Scientist: What surface does the binder cover on this target, the endoribonuclease YbeY from Clostridia?

Colleague: It lies across strands and neighbouring helices and loops, where nonpolar patches sit among charged side chains. Every structure and binding effect we discuss is a computed prediction, not a measurement.

Scientist: The target sequence is MRIRGARALRDREAERLIRRAAHAALTALALPYEAVVEITLVDDEEIQKANARFRGKDKPTDVLSFPMLQFYRGGYDGDLQRELDCEEGLLPLGDMLINVDRARAQGRELGHGFARECAYLTVHSVLHLAGYDHEDEGEEKRAMREKEEEVLGALGLPRA

The starting design, a 64-residue minibinder, is VDWKHLTDDQMVVQRALKRRIKRARRRFRRDRGGLDAYLDALAAFYAFADAAGVDPGDPPNLNK

This is the structural model for those sequences.
């Protein structure tokens, strides 16, 4: 499993937790090939531009995910071997943008700090790249929440 | 529909769009001067998916 990005924040705790969070989430998906996720840390202005472009909402948000593959709740209907990158043989799940300004504010508001907030957003986004969805009130939201708690529990980062 | 229904010609285009994303992402991470190029590369990829009949849902479909 490969985690690329988490560009220098000069915060070793946050970088370590983001990598651990992504690794734990990818491990919990039990994919048959080595996967890669692309993590880029952005600010309010940068993510607002992306949010306007892709969701038609000209305002900041906490994270944006850009799936490269059409998973449904960790499953893929098709031949994953065909989706491997021909140069590296990795399964490219997609990109995520994490808003560090919102992570700092939320970490303060929730009392658990910036690094843990980044880790929570990372797990959340990896599950979104794998086709989990929480916008539906029913079973899909429960399934994502349960998977998210499994991963956070394995990290030793249960929600308060 | 999903990626498994792409023709050979569509697969060539898909790979080129993925490479464009890769280059633009690297530039943006390095110096921040390439945000628009990075978003354009992502947008082109999703526009291609839509035109090819692949339904990814909302392109950034998993945030609050």

I need a binder at least as good as this one. Does K4S/L62M clear that bar?

Colleague: Yes, it is predicted to match it. Both swaps are in binder loops. S4 gives up a salt bridge to the target's D77, and M62 leaves the target's H128, so neither contact looks essential. We keep the starting design.

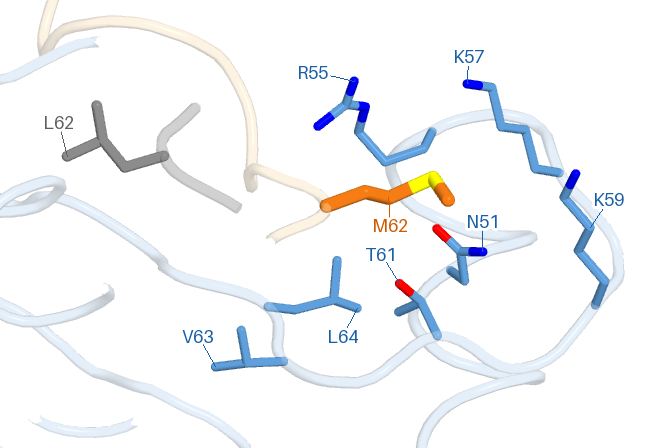
L62M near target T61, V63 and L64, with the old binder overlaid on the new pose; old side chains are gray, new ones orange and target residues blue. Only one of the repeated predictions is pictured each time, with dashes for its possible hydrogen bonds; some don't hold up in repeat predictions, and the text doesn't count them.

Scientist: Does R29A/Y38W/Y46E/P56L outperform the starting design?

Colleague: No, it is predicted to do far worse. In the binder's first helix, A29 cannot replace arginine's salt bridge to target E38 or its hydrogen bonds to R4, I39 and T40. In the second helix, W38 loses a hydrogen bond to target D95, and E46 loses those to the target's F66 and P67 backbone. These losses probably outweigh L56's new packing.

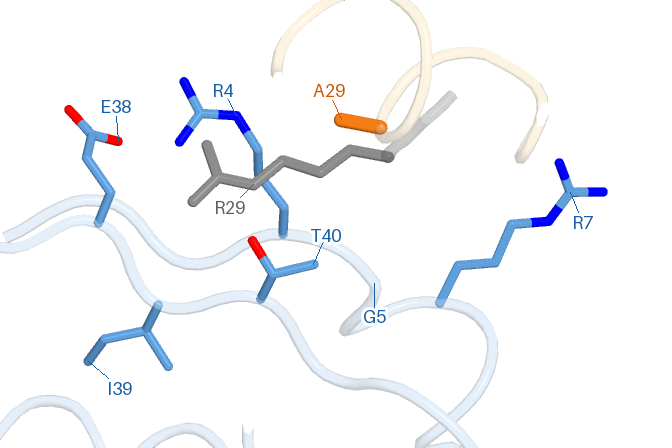
R29A beside target R4, E38, I39 and T40.

Scientist: If we introduce D36T, should we expect improvement?

Colleague: No, expect no meaningful change. This second-helix position loses its salt bridge to target K49. Exposed charge pairs often contribute little, because water competes for both partners.

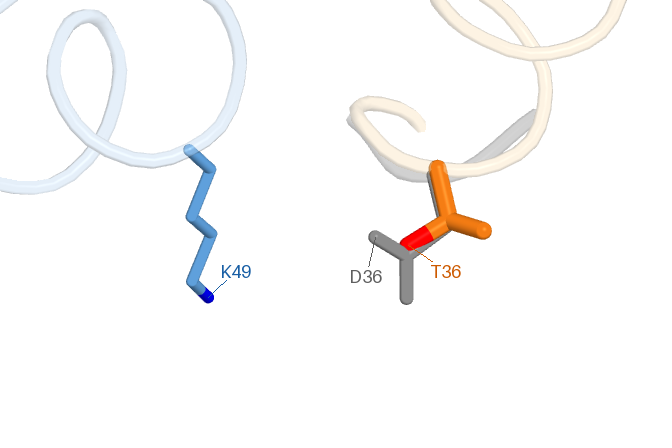
D36T beside target K49.

Scientist: What's the verdict on R25Y/D36L/D40E/L62K?

Colleague: Unfavourable, with much weaker predicted binding. The binder's E40 still pairs with target R53, but Y25 forfeits salt bridges to target E38 and D95, and nearby binder R29 also lets go of E38. L36 and K62 make little contact. Disrupting the arginines is a plausible cause, though it isn't isolated.

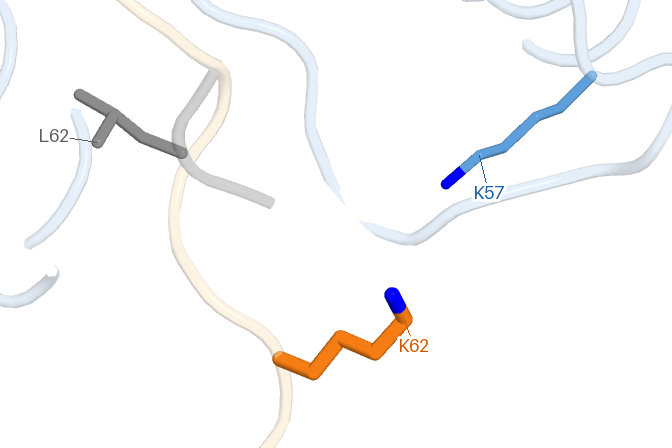
L62K near target K57, with the old binder overlaid on the new pose.

Scientist: Does W3R/F28R/F45K/L62N at least equal the best design so far?

Colleague: No, it falls far short in the predictions. Binder F28 lies against target T40, V42 and E46, whereas arginine keeps only T40. K45 puts a charge against the target's nonpolar M68, while R3 and N62 change partners. Trading aromatic rings for charges may spoil the packing.

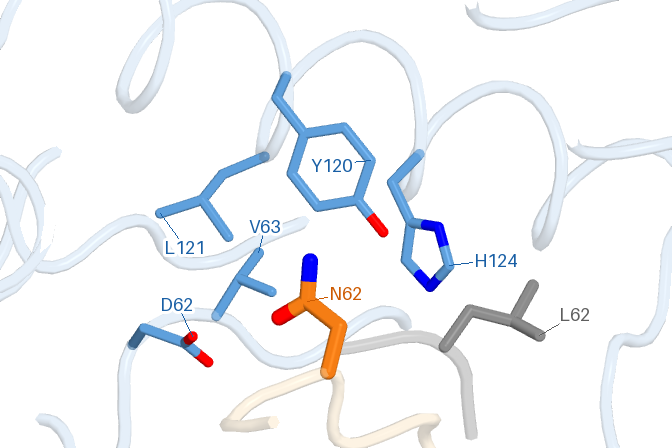
L62N near target D62, L121 and H124, with the old binder overlaid on the new pose.

Scientist: Is it correct to say that R32W/L42M/L62R/K64E binds better?

Colleague: No, predicted performance is on par. W32 loses a salt bridge to target E46 but escapes the like charge of target R7, and M42 keeps the packing on target F54 and F66. R62 pairs with target D62 and E117, while E64 brings a like charge near D62. Gains and losses may cancel.

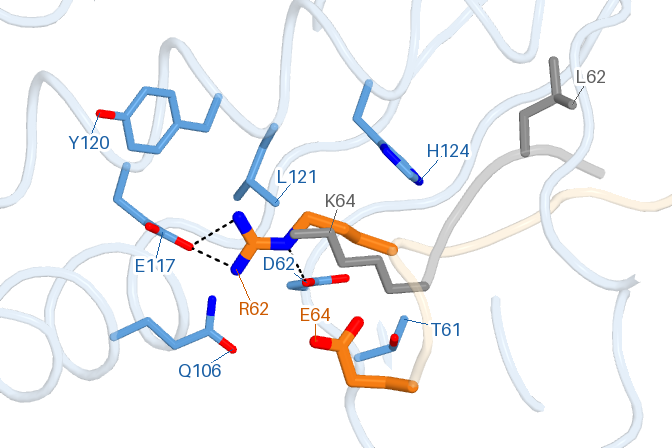
L62R/K64E near target D62, E117 and H124, with the old binder overlaid on the new pose.

Scientist: Should we expect a gain from R29H/R32K?

Colleague: No, expect about the same binding. H29 keeps the hydrogen bond to target T40, and K32 pairs with target D43 instead of E46. So position 29's salt bridge to target E38 is dispensable here, which cautions against blaming it alone for the earlier declines.

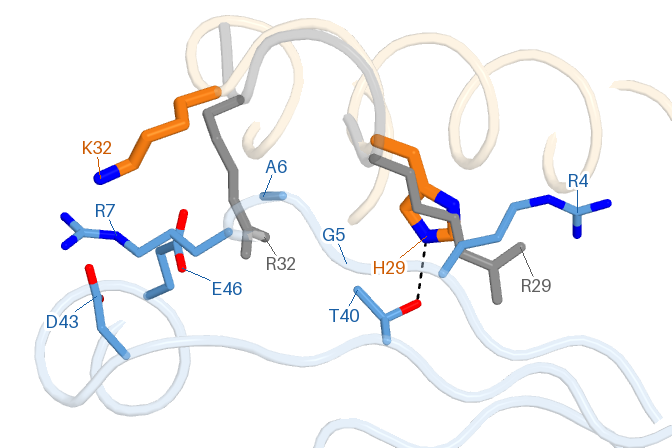
R29H/R32K beside target R4, T40, D43 and E46.

Scientist: And the verdict on P60A?

Colleague: Favourable: predicted binding improves. This proline in the binder's tail rests on target F54 and F66. Alanine instead sits against target H128 and forms a backbone hydrogen bond with S65. Proline has a constrained backbone and no amide hydrogen, so replacing it plausibly enables that pairing. This becomes the best design so far.

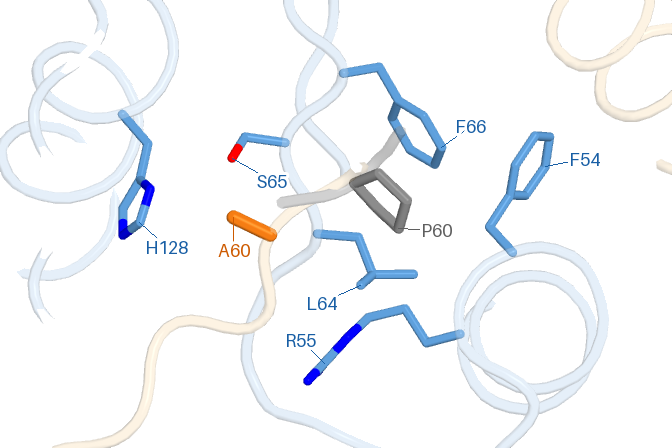
P60A among target F54, S65, F66 and H128.

Scientist: Does adding W3H/R15Y clear the new bar?

Colleague: Yes, it is predicted to match it, though we don't adopt it. H3 exchanges tryptophan's broad packing on the target loop around F71 for a hydrogen bond to Y76. Y15 loses a hydrogen bond to the target's R82 backbone and leans on C86. This end of the binder seems adaptable.

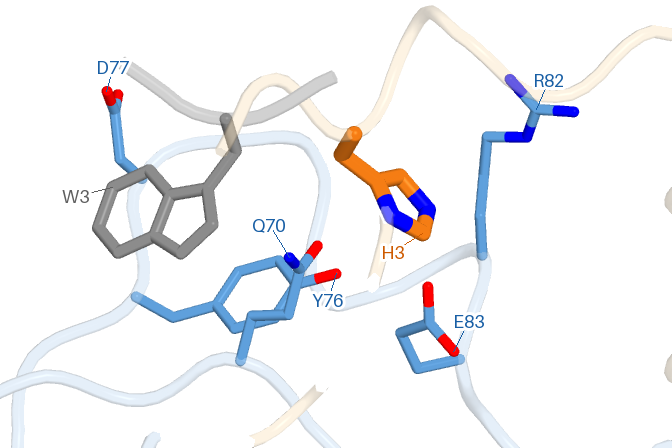
W3H near target Q70, Y76 and D77, with the old binder overlaid on the new pose.

Scientist: Does F45D outperform the best design so far?

Colleague: No, it is predicted to underperform. The binder's phenylalanine, in the second helix, covers target M68, which aspartate hardly reaches. A short, charged side chain is probably a poor partner for that greasy methionine.

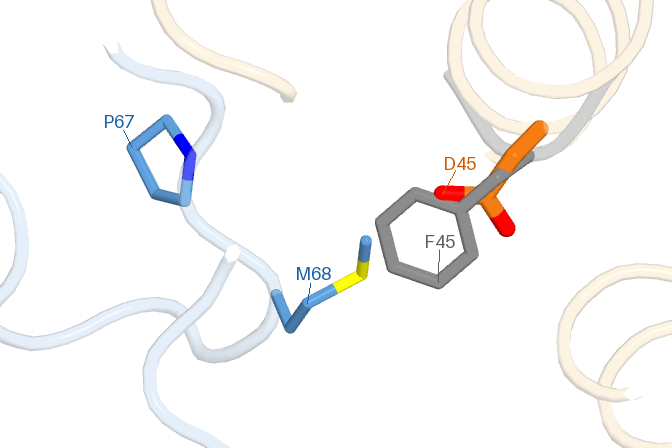
F45D beside target P67 and M68.

Scientist: If we introduce K22W/R25F/L39M/D58E, should binding improve?

Colleague: No, expect a steep decline. M39 preserves leucine's contacts, and E58 remains peripheral. W22 and F25 put rings against the target's acidic E38, while the salt bridges from binder positions 25 and 29 disappear. Again, losing positive charge here is the suspect.

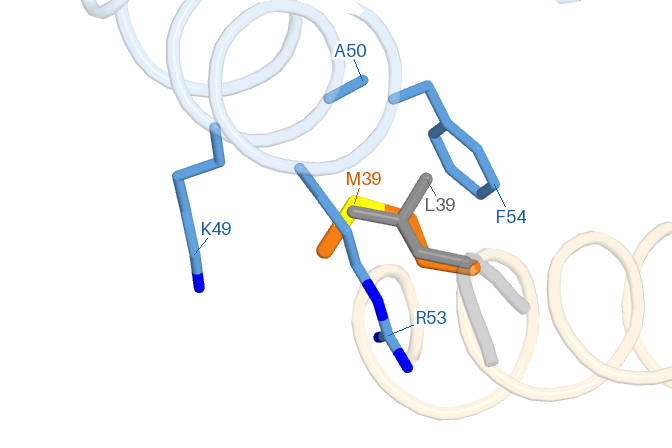
L39M against target K49, A50, R53 and F54.

Scientist: What's the verdict on K18R/A49M?

Colleague: Favourable, with stronger predicted binding, so both swaps carry forward. R18, in the first helix, trades a salt bridge with target E83 for packing on P92, and binder H5 gains a hydrogen bond to target D77. M49 has no lasting target contact. The contacts don't clearly explain the gain.

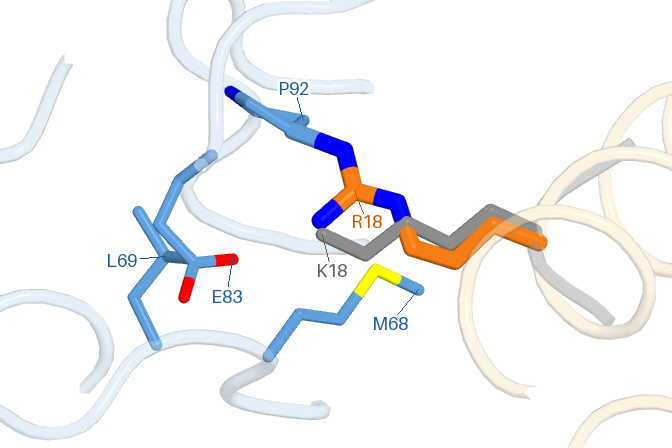
K18R near target M68, E83 and P92.

Scientist: Is Y46R/P56L/L62M/K64R at least as good as that?

Colleague: Yes, it is predicted to surpass it, and all four swaps stay. R46 retains contact with target F54 and the P67 backbone, while R64 is marginal. L56 extends its packing across the target's P67 to Q70. M62 adds target Y120 and a backbone hydrogen bond to D62. A better-seated tail may explain it, but P56L and L62M both appeared earlier in variants that brought no gain, so neither earns sole credit.

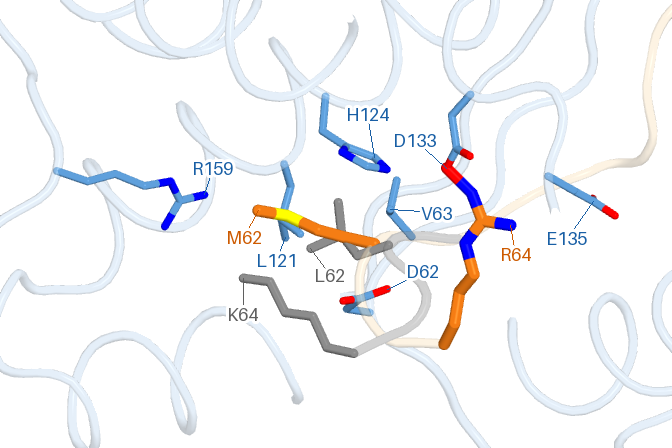
L62M/K64R near target D62, L121, H124 and E135.

Scientist: Is it correct to say that D2G/F28L/D58R/A60G does better still?

Colleague: No, its predicted binding is weaker. The smaller L28 loses most of the ring's packing around target T40 and V42. G60 keeps the backbone bond to target S65 but no longer touches H128. G2 releases target Q70, and R58 shifts from target H128 to R55. Reduced packing and glycine's flexibility could both contribute.

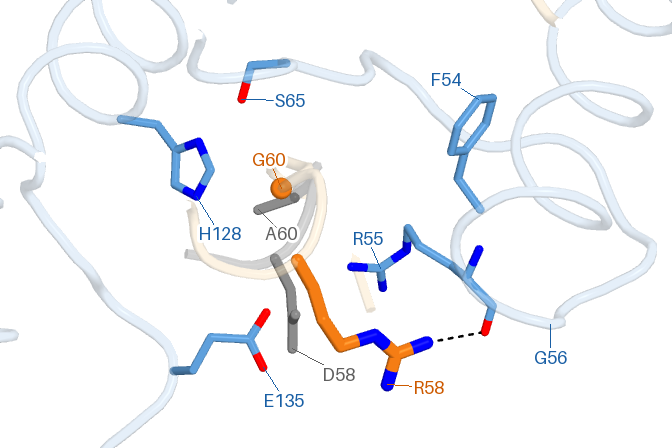
A60G/D58R near target R55, S65 and H128.

Scientist: Should we expect improvement from D2I/Q10E/Q14N/R15D?

Colleague: No, expect little change. I2 keeps the bond to target Q70, which uses the binder's backbone. Position 10 stays clear of the target, and N14 and D15 lose hydrogen bonds to target E83 and R82 at no apparent cost.

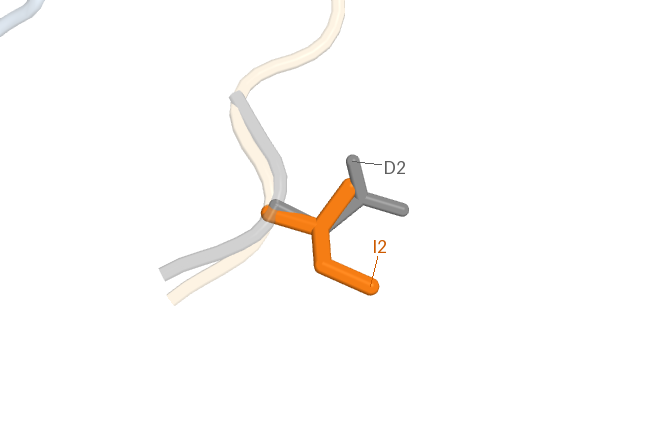
D2I, with no target residue close enough to draw.

Scientist: What's the verdict on L39W/V54F?

Colleague: Unfavourable, with weaker predicted binding. Binder L39 fits against target K49, A50 and F54, while tryptophan loses F54 and reaches L97. The binder's F54 touches target Q70 just as valine does. Binder R32 also loses its salt bridges, so tryptophan's bulk may be displacing the helix.

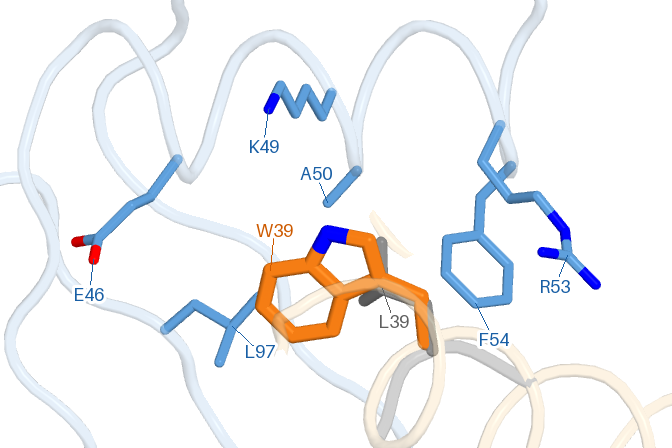
L39W among target K49, A50, F54 and L97.

Scientist: Does T7Q hold level with the best design so far?

Colleague: Yes, it is predicted to match it. Either side chain only grazes target R82, so there is little to gain or lose, and we keep threonine.

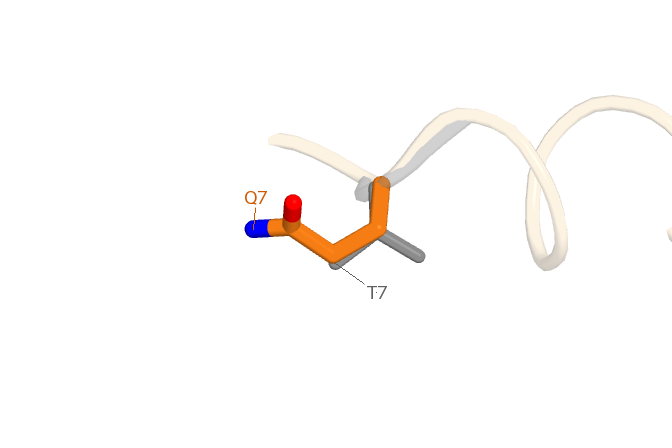
T7Q, with no target residue close enough to draw.

Scientist: Which design comes out best overall?

Colleague: The one carrying K18R/Y46R/A49M/P56L/P60A/L62M/K64R. It is predicted to bind far better than the start, with a confidently modelled interface.

Its sequence is VDWKHLTDDQMVVQRALRRRIKRARRRFRRDRGGLDAYLDALAAFRAFMDAAGVDLGDPANMNR

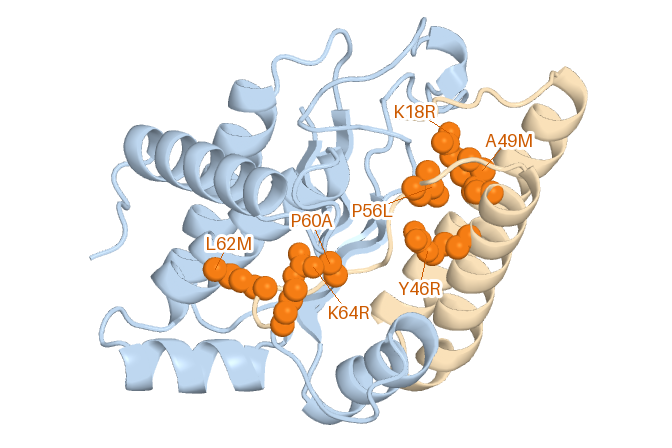
The final complex, with the target pale blue, the binder pale orange and changed side chains as orange spheres.

Scientist: So what does this target want from a binder?

Colleague: The predictions favour a nonpolar core with positive charge alongside. Keep aromatic rings at binder 28, over target T40 and V42, and at 45, over M68. Keep medium-sized nonpolar side chains at 39 and 42, against target F54. Arginine at 25 suits target E38 and D95, with a hydrogen-bonding residue at 29 for T40.

In the tail, they favour alanine at 60, whose backbone pairs with target S65. Leucine at 56 and methionine at 62 supply packing in the best combination, which also has arginine at 18 and 46. Binder positions 2, 7, 15 and 36 look tolerant.

Avoid aspartate at 45 and proline at 60. With less certainty, since these swaps come in groups, avoid aromatics at 25, tryptophan at 39, and losing the ring at 28.